Q: The target is an RNA polymerase sigma-70 factor of the ECF subfamily, from Algoriphagus.

Target sequence: MSTFQSTAHFEQVFKDNWELMYQSAYSKIGDQSIVEDMLQEIFIDIWQRRASLEIKSGIKGYLLTAVKYQVMRHFDELAKSRATRSDTLPESFYEEDIFGFDELYKEIEIAVEMLPARSQLIFRMSRLEGYSVDEIADKLKISPQTVHNQLSKSLKILRGELKHLAPALAIYLVA

Starting minibinder, 66 residues: SAELERRAAEARANLQKKVTEYAAQPRRAKENGSKGEKDELDRKFDELIQALVAYLVAFMKVRRAQ

The predicted pose of the binder on its target:
């Protein structure tokens, strides 16, 4: 069964996700006009395929993946038009930025930014910066049990936000 | 550095293991499982998320060193 059953549903998906997709593309491209054209192409393509399009992994994940592929195409076209400069591009840029790492990183950042402020700070300190529970407790002047409780709350929220990633991770790790 | 790359490879291997362990959970647990089965599924997914974040951090250190 197709994901988009009505024009109104398509418009709501567009409105709900435009800013997220824009920031994802703009962070890589840095040109408003190019990013806007790119996003427009994504939504036109989805609209044209709407009768048969089935999105099983979640609309947000699908759209961010589409942005990732369009950014990849943009830089591939630039590399081809500047063939004499292709040796200046980092190898990691082609492999990790296009199909794996940057998409996963953005998904995690988006989900972490949705955490309540205290939960988010503690999660970042523990999982991103590597502070121990005791170091966090001391620094924030709270009990170690409060730190554990906040990390547990964060993981609960992240389970809800990131459930769609399990299939994508299987594909990424095989490739 | 070679040490950073080794740590990132270890983190990637651990992530792959956690994805496999999560995928191996009974399909019934994802749909109609008992509370104990759902708690185990949640625990495996929490391990997966933590492994993912650890991999992203390790790989970012490799990228910054390049």
């Amino acid at each position: 069964m197709s994901t988009f059953q009505s024009t109104a549903h398509f418009e709501q998906v567009f409105k709900d996700n435009w800013e997220l997709m824009y920031q994802s593309a703009y962070s890589k491209i840095g040109d408003q006009s190019i990013v806007e054209d790119m996003l427009q192409e994504i939504f036109i393509d989805i609209w044209q395929r709407r009768a048969s399009l089935e999105i099983k992994s979640g609309i947000k994940g699908y759209l961010l993946t589409a942005v990732k592929y369009q950014v990849m195409r943009h830089f591939d076209e630039l590399a081809k038009s500047r063939a004499t400069r292709s040796d200046t591009l980092p190898e990691s840029f082609y492999e990790e930025d296009i199909f794996g790492f940057d998409e996963l990183y953005k998904e995690i950042e988006i989900a972490v930014e949705m955490l309540p402020a205290r939960s988010q700070l503690i999660f970042r300190m523990s999982r991103l910066e590597g502070y121990s529970v005791d170091e966090i407790a001391d620094k924030l002047k709270i009990s170690p049990q409060t730190v554990h409780n906040q990390l547990s709350k964060s993981l609960k929220i992240l389970r809800g936000e990131l459930k769609h990633l399990a299939p994508a991770l299987a594909i990424y790790l095989v490739a | 550095s070679a040490e950073l790359e080794r740590r990132a490879a270890e983190a990637r291997a651990n992530l792959q293991k956690k994805v496999t362990e999560y995928a191996a959970q009974p399909r019934r647990a994802k749909e109609n499982g008992s509370k104990g089965e759902k708690d185990e599924l949640d625990r495996k997914f929490d391990e997966l998320i933590q492994a993912l974040v650890a991999y992203l951090v390790a790989f970012m250190k490799v990228r910054r060193a390049q």

Where does the binder sit?

A: Its two helices cover a mostly helical site. Helix 1 lies along the target's Ala166 to Leu173, while helix 2 crosses a hydrophobic surface including Phe101, Leu104 and Ile108 and reaches Arg127 and Arg159. All structures and outcomes here are computed, and none comes from an experiment.

Q: What does changing the binder's aspartate 42 to glutamate do in helix 2?

A: The variant ranks worse than the start, which remains the current lead. Asp42 forms a salt bridge with the target's Arg159. Glutamate keeps the charge but is longer, which may spoil the geometry, though the variant cannot be placed reliably.

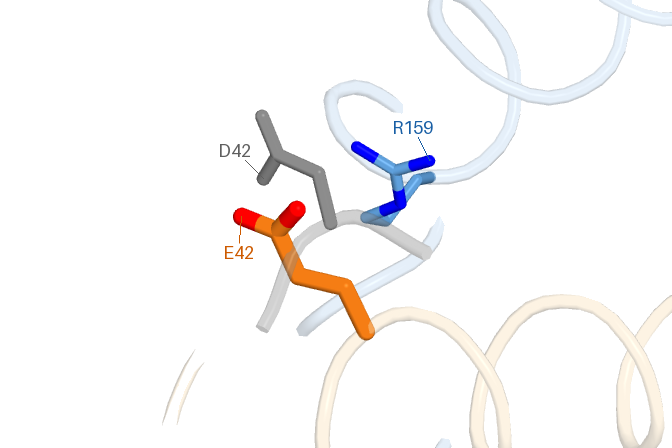
Aspartate 42 (gray) to glutamate (orange), with the target's Arg159 in blue. Throughout, dashed lines are the polar contacts of just the one model drawn; the description keeps to bonds found in a majority of the models.

Q: And alanine 23 to phenylalanine, in helix 1?

A: This is a better predicted binder and becomes the current lead. Ala23 has no steady contact, whereas the ring rests against the target's Ala166 and Pro167, probably covering nonpolar surface that a methyl group cannot reach.

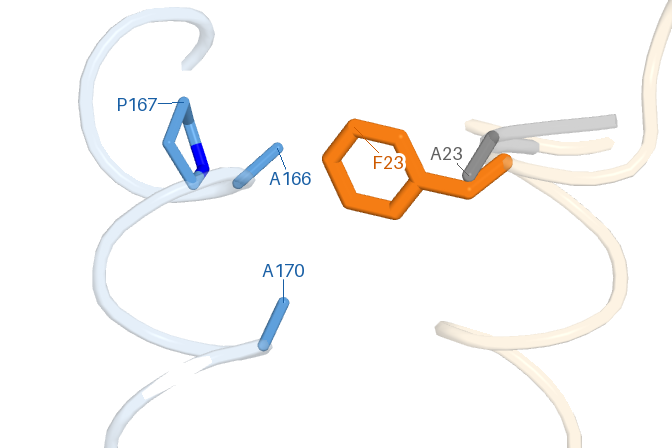
Alanine 23 to phenylalanine, with target Ala166, Pro167 and Ala170.

Q: What about leucine 52 to phenylalanine with arginine 63 to lysine, both in helix 2?

A: Together they rank far worse. Leu52 nestles against the target's Ile108 and Leu169, while Arg63 touches its Phe101 and pairs with its Asp102. Crowding by the ring is plausible, but no dependable complex emerges, and neither edit can be blamed alone.

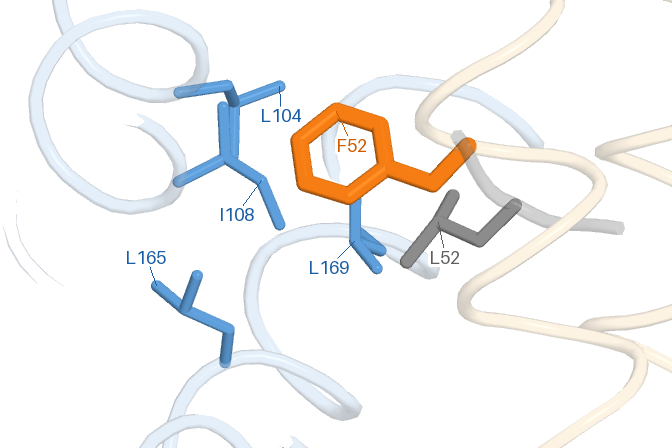
Leucine 52 to phenylalanine, with target Leu104, Ile108 and Leu169.

Q: How does phenylalanine 45 to isoleucine fare in helix 2?

A: It is far inferior by the score. Phe45 lies against the target's Arg159, Leu162 and Lys163. Isoleucine branches near the backbone and may fit that space badly, although its placement is uncertain.

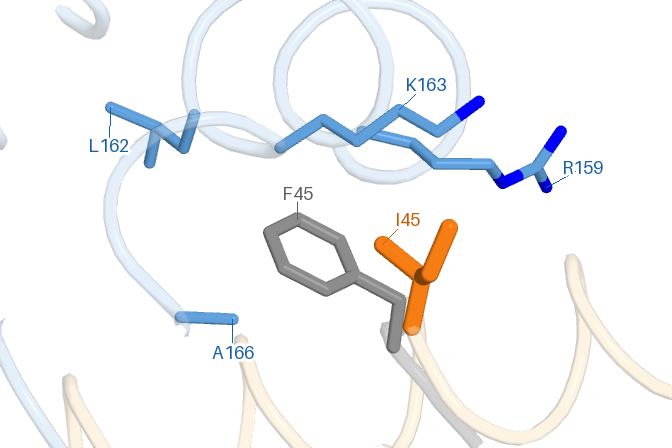
Phenylalanine 45 to isoleucine, with target Arg159, Leu162 and Lys163.

Q: And phenylalanine 45 to methionine?

A: It ranks about the same, so Phe45 stays. Methionine keeps the target's Arg159 and Lys163 but loses Leu162, and the binder's Arg12 gains a hydrogen bond to the target backbone at Tyr172. A flexible, unbranched chain can apparently stand in for the ring.

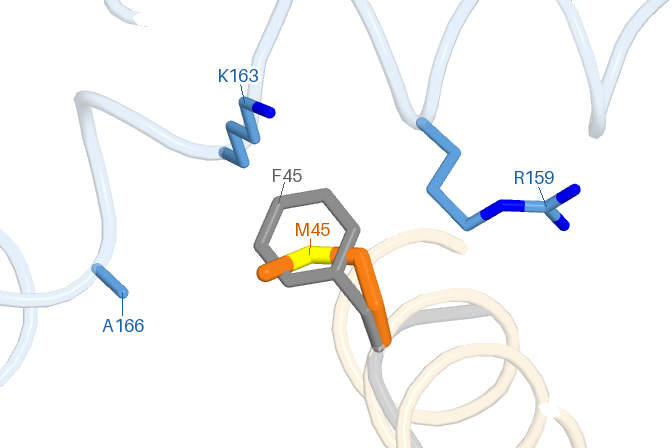
Phenylalanine 45 to methionine, with target Arg159, Lys163 and Ala166.

Q: What comes of valine 19 to tyrosine, in helix 1?

A: A far poorer predicted binder. Val19 meets the target's Ala170 and Leu173. Tyrosine may be too bulky there, but there is no trustworthy arrangement to confirm that.

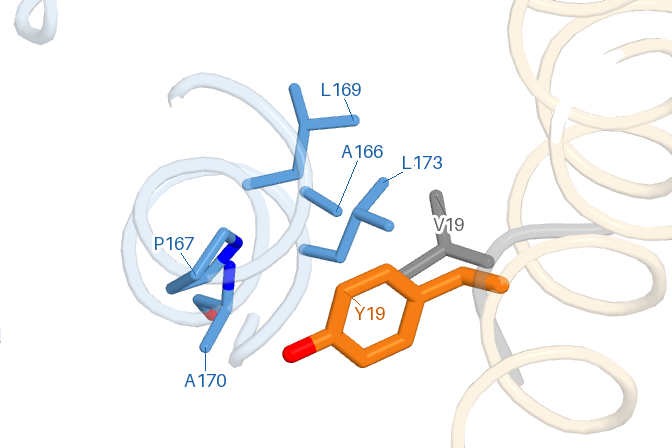
Valine 19 to tyrosine, with target Leu169, Ala170 and Leu173.

Q: How about phenylalanine 23 to glycine with leucine 52 to phenylalanine?

A: The pair ranks far worse, and its position on the target is unresolved. Glycine removes the ring covering the target's Ala166 and Pro167 and may loosen helix 1, while Phe52 adds bulk where leucine meets the target's Ile108 and Leu169. Both variants containing Phe52 fare badly, but neither isolates it.

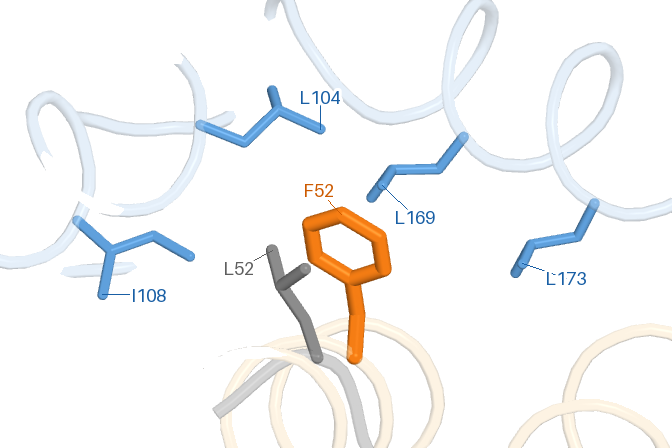
Leucine 52 to phenylalanine, with target Leu104, Ile108, Leu169 and Leu173.

Q: What about phenylalanine 59 to glutamate, in helix 2?

A: Superior by the score, it becomes the current lead. Either side chain touches the target's Phe101. Elsewhere, binder Leu48 gains contact with target Leu169, and binder Arg63 loses its salt bridge to target Asp102. Glutamate may suit a partly exposed position, but the contacts do not clearly explain the gain.

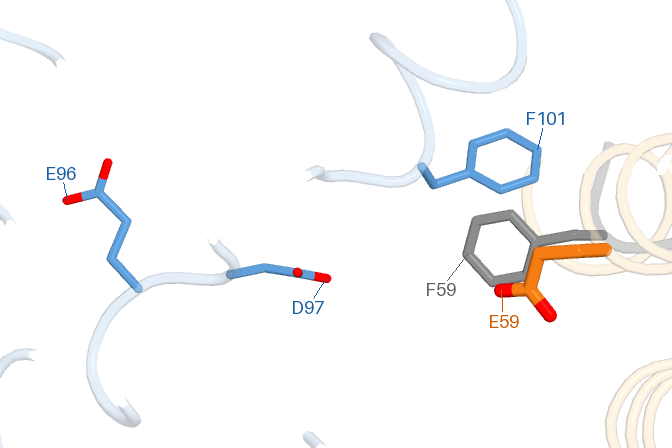
Phenylalanine 59 to glutamate, with target Glu96, Asp97 and Phe101.

Q: And proline 26 to glutamate in helix 1, with glutamine 50 to leucine in helix 2?

A: This variant ranks better, and both edits join the current lead. Gln50 hydrogen-bonds to the target's Arg127 and touches its Leu155; leucine gives up the bond and leans on both. Position 26 has no lasting target contact either way, but replacing proline may steady the helix. Either edit, or both, could be responsible.

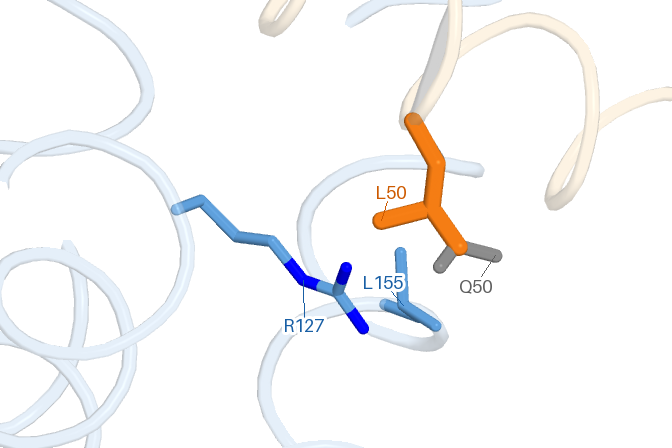
Glutamine 50 to leucine, with target Arg127 and Leu155.

Q: What does glutamine 16 to glycine do in helix 1?

A: The ranking is essentially unchanged, and Gln16 stays. Glutamine rests on the target's Leu173, whereas glycine only grazes it, along with Lys28, Ile29 and Phe75. New contacts may compensate: binder Lys17 makes a backbone hydrogen bond with target Ile29 and touches Gly30, and binder Thr20 hydrogen-bonds to target His74.

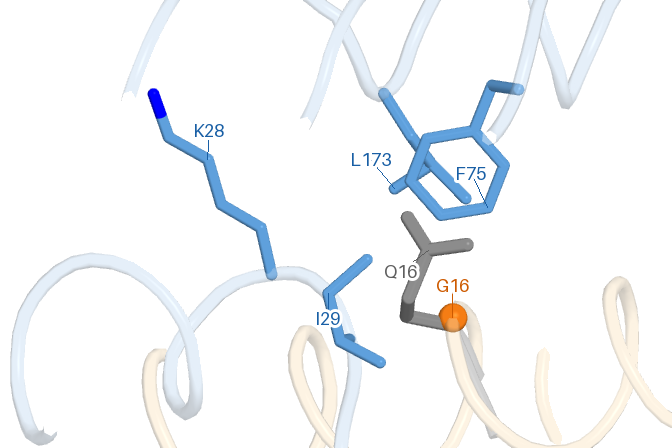
Glutamine 16 to glycine, with target Lys28, Ile29, Phe75 and Leu173.

Q: How does arginine 12 to phenylalanine in helix 1 fare alongside aspartate 42 to glutamine?

A: The result is a poorer predicted binder. Phe12 touches the target's Tyr172 and Leu173 but lacks arginine's hydrogen bond to the Leu173 backbone. Neutral Gln42 still meets the target's Arg159, without the salt bridge. Either polar loss could matter, even though binder Arg63 pairs with target Asp102 again.

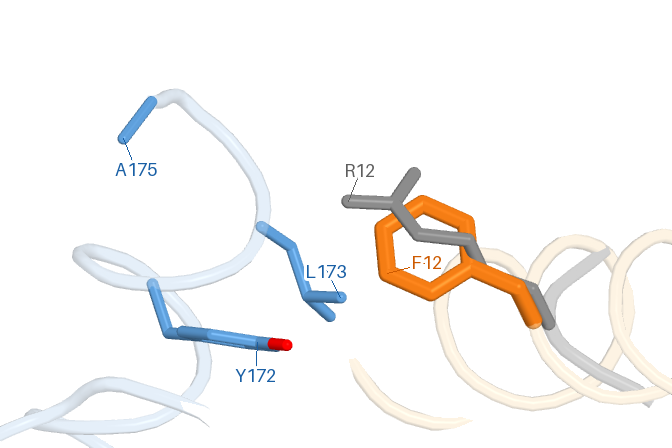
Arginine 12 to phenylalanine, with target Tyr172, Leu173 and Ala175.

Q: And valine 19 to serine?

A: It ranks worse. Valine sits against the target's Ala170 and Leu173, while small, polar serine merely brushes Leu169, Tyr172 and Leu173. Among other shifts, binder Arg12 loses its hold on Leu173. Taken with the tyrosine result, this suggests a need for a compact hydrophobic side chain.

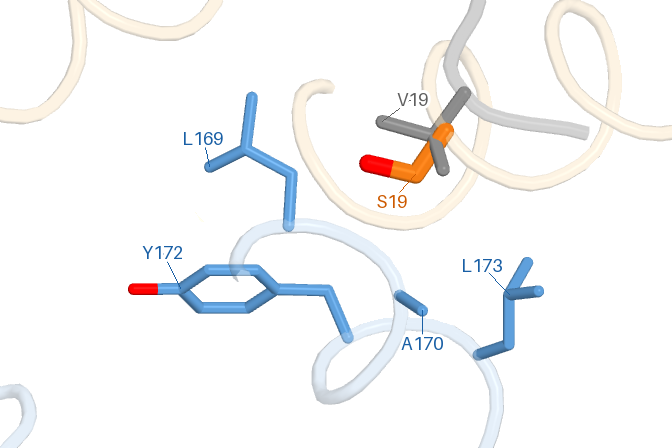
Valine 19 to serine, with target Leu169, Ala170, Tyr172 and Leu173.

Q: What about phenylalanine 45 to tryptophan?

A: By the score, it is far inferior. Tryptophan keeps the target's Arg159, Leu162 and Lys163 and adds Ala166, but binder Ile49 loses target Leu155 and Arg159. The larger ring may disrupt neighboring packing. Considering isoleucine and methionine too, shape seems to matter more than hydrophobicity alone.

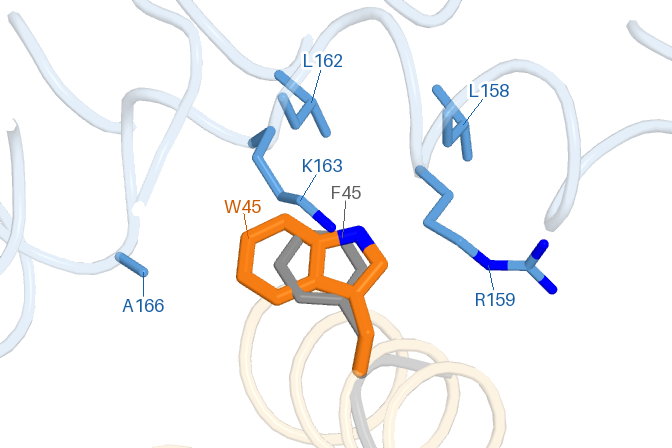
Phenylalanine 45 to tryptophan, with target Arg159, Leu162, Lys163 and Ala166.

Q: And leucine 56 to valine with methionine 60 to tryptophan, in helix 2?

A: That combination ranks worse. Leu56 reaches the target's Phe101, Leu104, Tyr105 and Ile108, and the shorter valine misses Ile108. Trp60 retains methionine's contacts with target Phe101 and Tyr105. Binder Tyr55 gains target Leu104, while binder Leu48 loses target Leu169. Lost reach or added bulk could explain the decline.

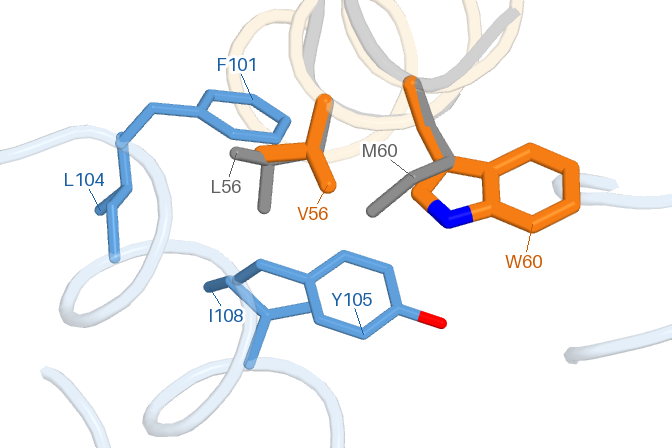
Leucine 56 to valine and methionine 60 to tryptophan, with target Phe101, Leu104, Tyr105 and Ile108.

Q: What follows from tyrosine 22 to isoleucine, in helix 1?

A: It makes a poorer predicted binder. Tyrosine lies against the target's Ala166, which isoleucine hardly reaches. Binder Phe23 gains target Ala170, but binder Val19 loses target Leu173, suggesting that the helix settles differently without the ring.

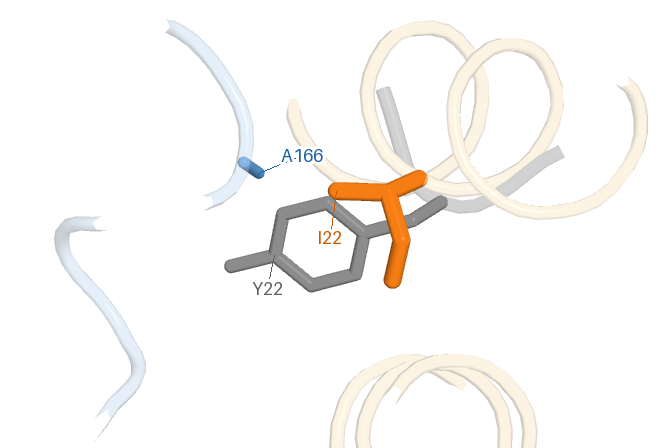
Tyrosine 22 to isoleucine, with target Ala166.

Q: Which design is best overall?

A: The one carrying alanine 23 to phenylalanine, proline 26 to glutamate, glutamine 50 to leucine and phenylalanine 59 to glutamate. It ranks far better than the start, and its interface is predicted with confidence.

Final sequence: SAELERRAAEARANLQKKVTEYFAQERRAKENGSKGEKDELDRKFDELILALVAYLVAEMKVRRAQ

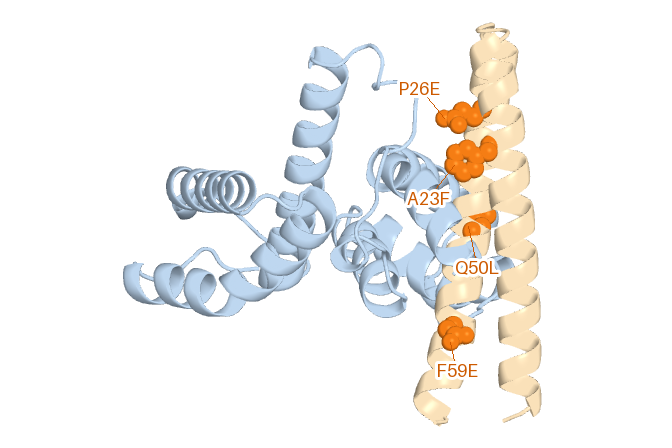
The final complex, with the target pale blue, the binder pale orange and side chains that differ from the start as orange spheres.

Q: What does this target want from a binder?

A: The predictions favor closely fitted hydrophobic side chains with polar partners alongside. On helix 1, that means compact Val19 against the target's Ala170 and Leu173, rings at 22 and 23 over its Ala166, and possibly Arg12 bonding to its backbone.

On helix 2, they favor aspartate at 42, which joins Asp46 in pairing with the target's Arg159, phenylalanine or methionine at 45, and glutamate over phenylalanine at 59. Leucines at 50, 52 and 56, Met60 and the removal of Pro26 also belong to the best design, though their support comes only from paired edits.

The predictions discourage tyrosine or serine at 19, isoleucine at 22, glutamate at 42, isoleucine or tryptophan at 45 and, less certainly, a ring at 52.